Side-chain swaps in a minibinder against a SnoaL-like protein

The surface in question is a patch of strands and helices on a SnoaL-like domain-containing protein from Flavobacteriaceae, where aromatic and aliphatic side chains lie among charged and polar ones.

Target sequence: MKKILFIFILFITYSCTENKKSRLISQYYEGFKNSDFNQIRSTVSDTLIITEGDYIMTYSPDNYYDHFKWDSTFKPTYNLVAIESQDNTITTTVSVSSIRFKFLKNDPLICKYKFAFNSGKIIKIENLDCIDVNWKLWQKERDSLVNWVKLNHPELDGFINNISAQGAKDYVKAIELYNTKD

The starting minibinder, 66 residues long: MPPLPARLLKLILSIVADDDLSDEDFSELVAMANFRFEQFQGNTNPTDEEMEAIIRRALRFLLRRR

Folding the sequences together gives this model.
Amino acid sequence: MKKILFIFILFITYSCTENKKSRLISQYYEGFKNSDFNQIRSTVSDTLIITEGDYIMTYSPDNYYDHFKWDSTFKPTYNLVAIESQDNTITTTVSVSSIRFKFLKNDPLICKYKFAFNSGKIIKIENLDCIDVNWKLWQKERDSLVNWVKLNHPELDGFINNISAQGAKDYVKAIELYNTKD
Amino acid sequence: MPPLPARLLKLILSIVADDDLSDEDFSELVAMANFRFEQFQGNTNPTDEEMEAIIRRALRFLLRRR
Repeated sequence: MKKILFIFILFITYSCTENKKSRLISQYYEGFKNSDFNQIRSTVSDTLIITEGDYIMTYSPDNYYDHFKWDSTFKPTYNLVAIESQDNTITTTVSVSSIRFKFLKNDPLICKYKFAFNSGKIIKIENLDCIDVNWKLWQKERDSLVNWVKLNHPELDGFINNISAQGAKDYVKAIELYNTKD
Repeated sequence: MPPLPARLLKLILSIVADDDLSDEDFSELVAMANFRFEQFQGNTNPTDEEMEAIIRRALRFLLRRR
């Protein structure tokens, strides 16, 4: 009984440790879903590193806030589809539905990410591959919108490269106008 | 400053020799690179080195698939 109880206690402790990392990731994505930057900030280090292969981006809270406002304007729904633990990292499969991905004919967008942790915070997110993306269709819908806006609504031109709340609002407006143009 | 799509195309042409890719593969490379910048962009004004790193990753992925 003591050996069984000891083994059971070890499983509970190990499970609690893995649950802490999983909850941290869940709270991170819930922050984006709920448009709650304080929730996102509570999950990440003061310096967050995001990588795509050799491409490295370093964020402060202020820099990340503009990305957050941009993303939240598209009213995303984040679903954590799968979790895979390795040492001090977690690899996730995340499904995101949004106004932008629906327009680009790639909704939901399903991508893999690798999270690293230190001192109970997310310190690094490695952007991995996205699954079954139709990149040519994405580009076609994007370019059609951008070109049409340049000709018909020049007041919105530049939206595609404006990573801020206003840039995302202009993007949504462009989509609405484009969808009703006929 | 040139628009990001024009800068991206210029860099792809400087990296890829004319004979290395079919027209279809070249078009797919451009689309993959734009997708990665738009999806994962945290820098509103990336350097040419940062853009080149994304392009080379997309190119490696494309060539492995072929």

All structures and binding effects described here are computed predictions, not laboratory measurements. Each mutant is built on and compared with the template, the best design so far. Swaps are always in the binder, and target residues are identified as such.

1. In short, what is the expected effect of E28→Q and E38→W, which remove two negative charges from helix 2? The starting design has no reliable placement on the target, so neither glutamate has known partners. The pair is expected to diminish binding and is dropped. The mutant cannot be placed either, leaving no contacts to explain the loss.

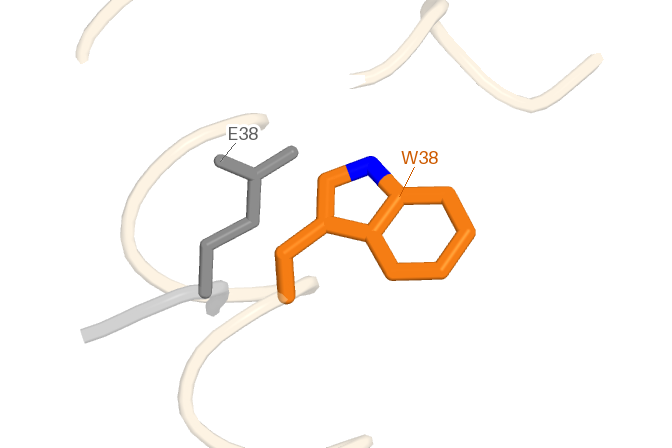
E38→W with the old binder laid onto the new pose, the old side chain gray and the new one orange; target residues, otherwise blue, are too distant to appear. In every panel, a dashed line is a polar contact in that particular model; the description keeps to bonds found in a majority of the models.

2. How should A31→L with F35→H be categorised: enhancing, reducing or neutral? Both sit in helix 2, with no contacts yet assignable. The prediction is roughly affinity-neutral, and the template stays. A larger aliphatic group and a more polar ring leave the binder's position as uncertain as before.

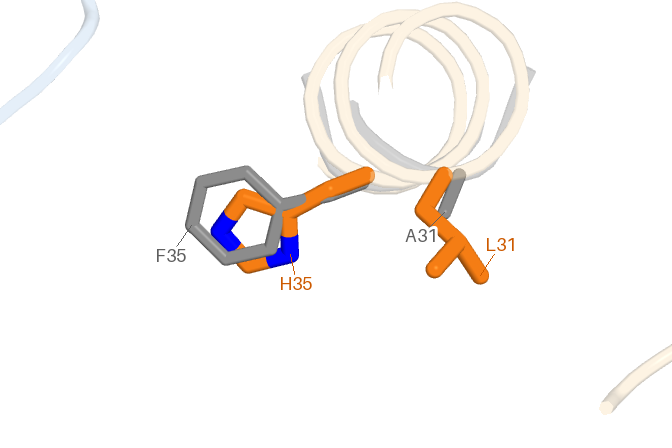
A31→L and F35→H, with the old binder laid onto the new pose and no target residue near enough to draw.

3. What would you expect from M32→V in helix 2 and F40→P in the following loop, two residues without established partners? Expect weaker binding, probably, so neither swap is kept. Valine is a poorer helix former than methionine and proline restricts the backbone, but without a dependable model of the complex the cause stays open.

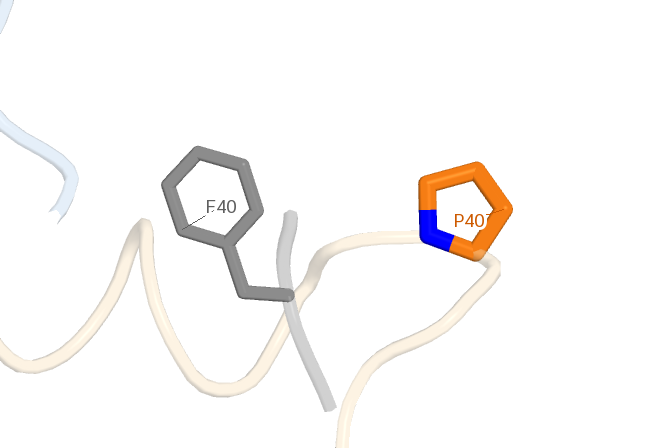
F40→P, with the old binder overlaid on the new pose and no target residue in drawing range.

4. If E50→V replaces a helix 3 glutamate whose contacts are undefined, does binding go down? No, it is predicted to hold about steady, and the starting design remains the template. Trading this charge for a small hydrophobic group still yields no settled binding mode.

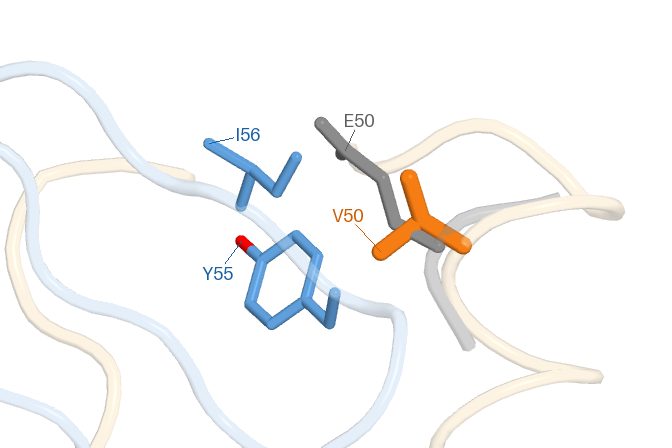
E50→V with target residues Y55 and I56.

5. What is the expected affinity change for R36→K with Q39→R, at two helix 2 positions with no known partners? A large increase, and this mutant becomes the template. The binder now takes a well-defined position. K36 rests against target E52 and forms a salt bridge with it. R39 also pairs with E52, lies against target N127 and hydrogen bonds to the backbone of target L128. Two positive groups meeting one carboxylate plausibly anchor the helix. The added charge is at position 39, but neither swap is tested alone.

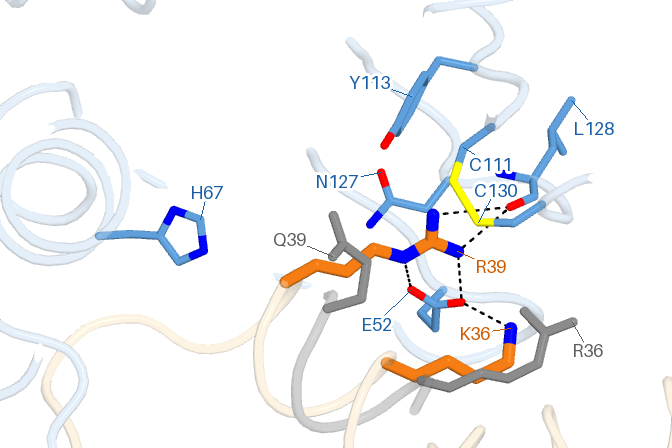
R36→K and Q39→R with target residues including E52, Y113, N127 and L128.

6. Do E38→Y and E50→K tend to improve or spoil binding? In the template, E38 forms salt bridges with target R100 and R142, and its backbone hydrogen bonds to target H67. E50 leans on target Y55 and hydrogen bonds to it. The swaps are predicted to spoil binding badly and are discarded. The binder no longer has a reliable position. Tyrosine cannot offset two arginines as a carboxylate can, which is a likely cause, though the charge reversal at position 50 may contribute.

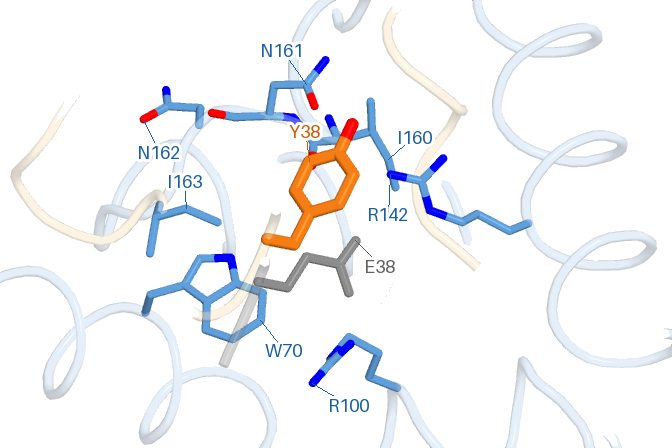
E38→Y laid onto the earlier design's pose, with target residues including W70, R100 and R142.

7. Briefly, what should F40→A and R57→K do to binding? The loop residue F40 covers target I50, T51, E52, Y55 and M57, and its backbone hydrogen bonds to target Y59. R57, in helix 3, lies against target E52 and G53. The pair is expected to diminish binding, so the template stands. The binder sits differently, with A40 making no lasting contact and K57 only grazing target Y55. Losing a broad ring over the target's strands may loosen the fit, but the two effects cannot be separated.

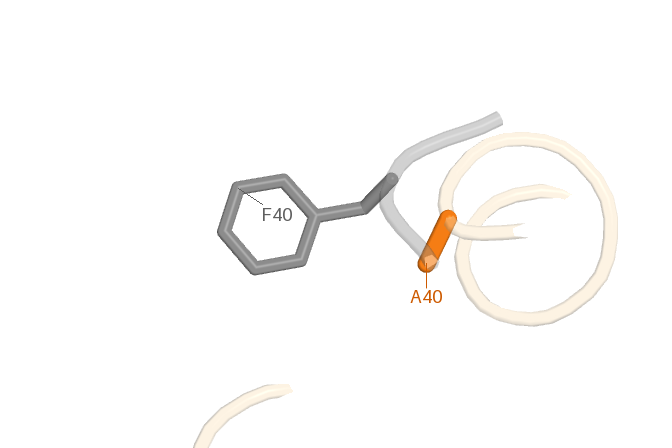
F40→A, with the old binder laid onto the new pose and no target residue close enough to show.

8. Is E28→A affinity-enhancing, affinity-reducing or neutral? This helix 2 glutamate rests against target W135. The swap is predicted to be affinity-enhancing and is carried forward. Alanine only brushes W135, but contacts appear elsewhere: V30 with target Q139, A31 with target W138, and Q41 with target Y59. A small, helix-favoring residue probably lets the binder settle better than a charged one does beside the tryptophan ring. Less contact at one position can mean a better fit overall.

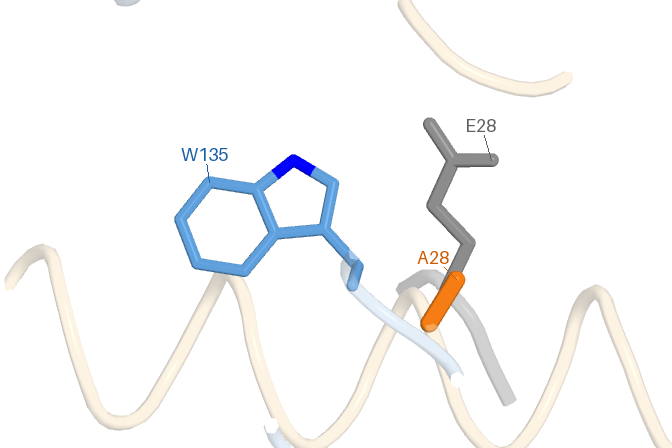
E28→A with target residue W135.

9. What would you expect if F35→M and Q41→R were applied together? F35 sits among target L109, C130, W135 and W138, while the loop residue Q41 meets target I50, Y59, Y64 and H67. Expect much weaker binding, most likely, and the template is unchanged. No trustworthy arrangement of the complex emerges. Flexible methionine may fill the hydrophobic pocket less well than a flat ring, and arginine may be too long or too charged for the glutamine's site. Either could be responsible.

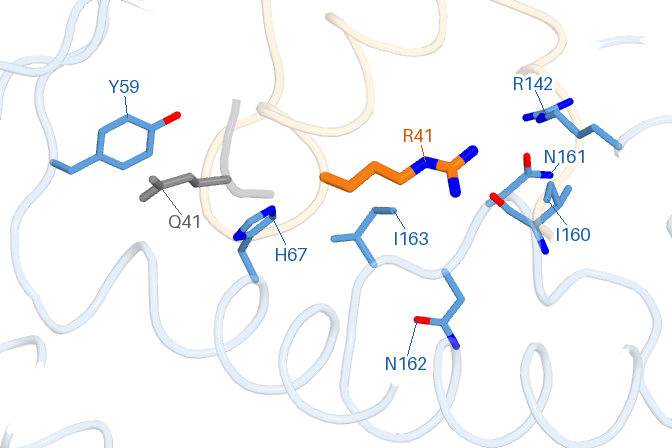
Q41→R laid onto the earlier design's pose, with target residues including Y59, H67 and R142.

10. So if S27→M lengthens a helix 2 residue that just reaches target Q139, does binding go down? Yes, it is predicted to drop sharply, and serine stays. The binder shifts to another position, where M27 finds no consistent partner. The original arrangement may lack room for a long side chain here, although serine's faint contact does little to explain so large a loss.

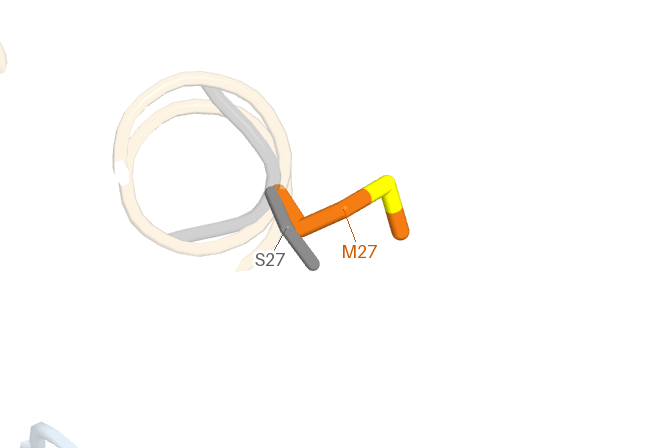
S27→M, with the old binder overlaid on the new pose and no target residue near enough to draw.

11. What affinity change is expected for V30→I with F61→M? V30 lies against target Q139, and F61, in helix 3, skims target D129. None to speak of, so neither swap is adopted. I30 keeps the contact with target Q139, and M61 rests more fully on target D129. Both positions still set a hydrophobic side chain against a polar one, which may be why little changes.

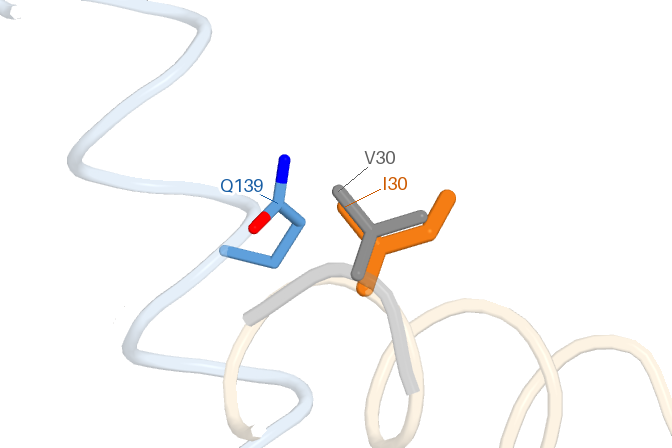
V30→I with target residue Q139.

12. Does F35→E alone tend to improve or spoil binding, given that the ring contacts target L109, C130, W135 and W138? In the prediction it spoils binding severely, and F35 is retained. The mutant has no dependable placement. The likely reason is that a carboxylate is costly to bury among nonpolar side chains and cannot replace the ring's packing against the tryptophans.

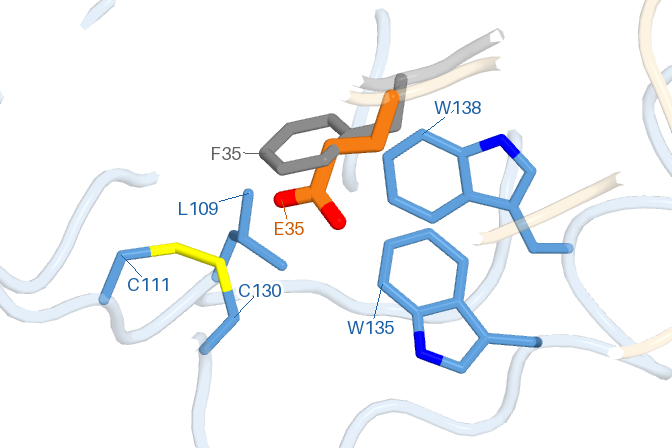
F35→E laid onto the earlier design's pose, with target residues L109, C111, C130, W135 and W138.

13. What is the expected effect of G42→K with E50→Q? The loop glycine has no regular partner, while E50 touches and hydrogen bonds to target Y55. The pair is expected to enhance binding, and both swaps join the template. K42 forms a salt bridge with target D66 and lies against target N63, to which its backbone hydrogen bonds, including a backbone-to-backbone link. Q50 stays against target Y55 without the hydrogen bond. Elsewhere, Q41 gains target N63 and T44 gains target Y55 and M57, while E38 loses target W70 and N43 loses target M57. The lysine plausibly fastens the loop to a target helix, though Q50 may share the credit.

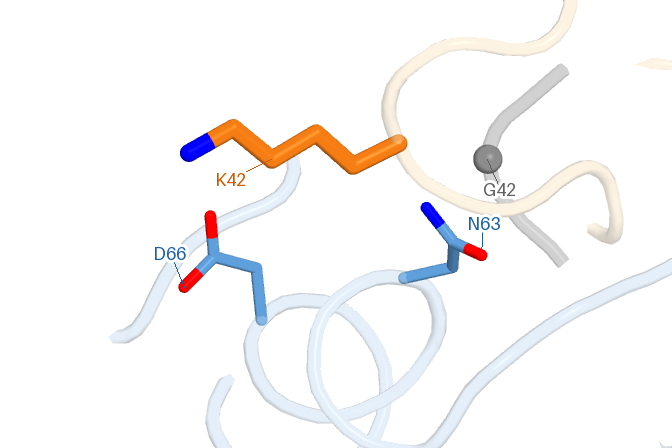
G42→K with target residues N63 and D66, the old binder laid onto the new pose.

14. Which category fits F35→Y with F40→A: enhancing, reducing or neutral? F35 now contacts target L109, C111, C130, W135 and W138, and F40 contacts target E52, Y55 and M57. The mutant is computed to be affinity-reducing and is set aside. Y35 keeps the leucine and tryptophans but loses both cysteines. A40 retains its predecessor's partners and adds a backbone hydrogen bond to target Y59, and F37 reaches target Y55. However, E38 loses its bond to target H67, and Q41 parts from target N63 and Y64. The added hydroxyl may suit the pocket poorly, and alanine offers less surface to bury, so both swaps could matter.

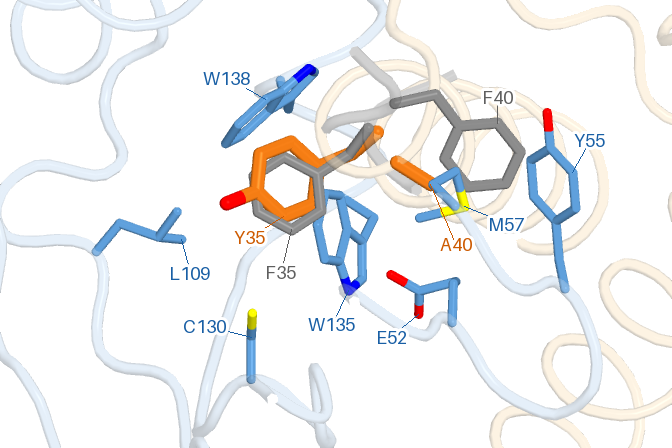
F35→Y and F40→A with target residues E52, Y55, M57, L109, C130, W135 and W138.

15. What would you expect from E38→H by itself? The glutamate bridges target R100 and R142, with its backbone bonded to target H67. Expect far weaker binding, probably, so E38 stays. The binder adopts a different position in which H38 has no stable contact. Histidine, like the tyrosine tried earlier, is largely uncharged, which suggests that the arginine pair needs a negative partner.

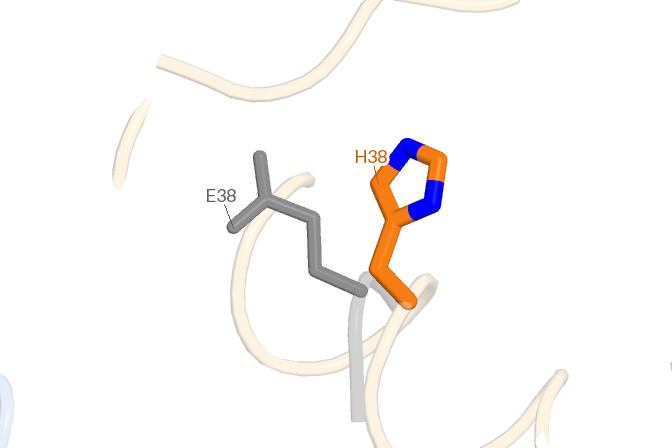
E38→H, with the old binder laid onto the new pose and no target residue within drawing range.

16. If V30→A and Q41→R are introduced, does binding go down? V30 touches target Q139, while Q41 nestles among target Y59, N63, Y64 and H67, its backbone hydrogen bonded to Y59. Yes, predicted binding drops steeply, and the template is kept. The binder can no longer be placed with confidence. Both mutants carrying R41 behave this way, which points to a poor fit for arginine, although each includes a second swap.

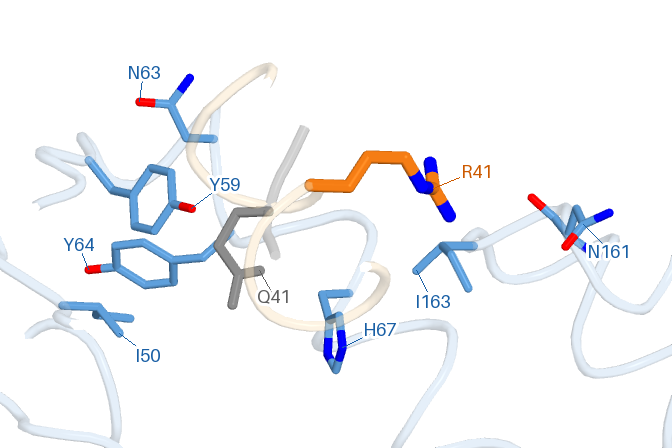
Q41→R laid onto the earlier design's pose, with target residues including Y59, N63, Y64 and H67.

The best design overall is mutant 13, which carries E28→A, R36→K, Q39→R, G42→K and E50→Q. It is predicted to bind far better than the starting design, with a confidently modelled interface.

Final sequence: MPPLPARLLKLILSIVADDDLSDEDFSALVAMANFKFERFQKNTNPTDEQMEAIIRRALRFLLRRR

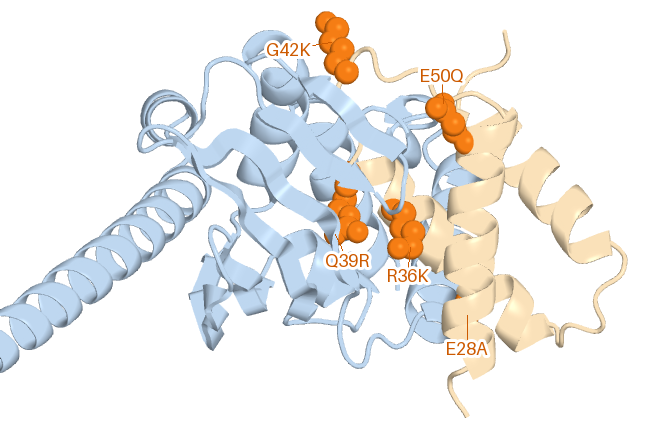
The whole final complex, with the target pale blue, the binder pale orange and the side chains that differ from the start as orange spheres.

What, then, does this target want from a binder? The predictions favor an interface carried by helix 2 and the following loop, with charges matched site by site. Positive K36 and R39 converge on target E52, with K36 also reaching target D129 and R39 hydrogen bonding to target Y113. K42 pairs with target D66, and negative E38 faces target R100 and R142.

They also favor phenylalanine at position 35 for the target's pocket of leucine, cysteines and tryptophans, probably another phenylalanine at 40 over target Y55 and M57, and glutamine at 41. Small residues suit positions 27 and 28, while 30 and 61 appear to tolerate modest hydrophobic changes and 50 accepts glutamine. The clearest things to avoid are a negative charge at 35, loss of the acid at 38 and a long side chain at 27. On the less direct evidence of paired swaps, the predictions also disfavor arginine at 41, alanine at 40, and methionine or tyrosine at 35.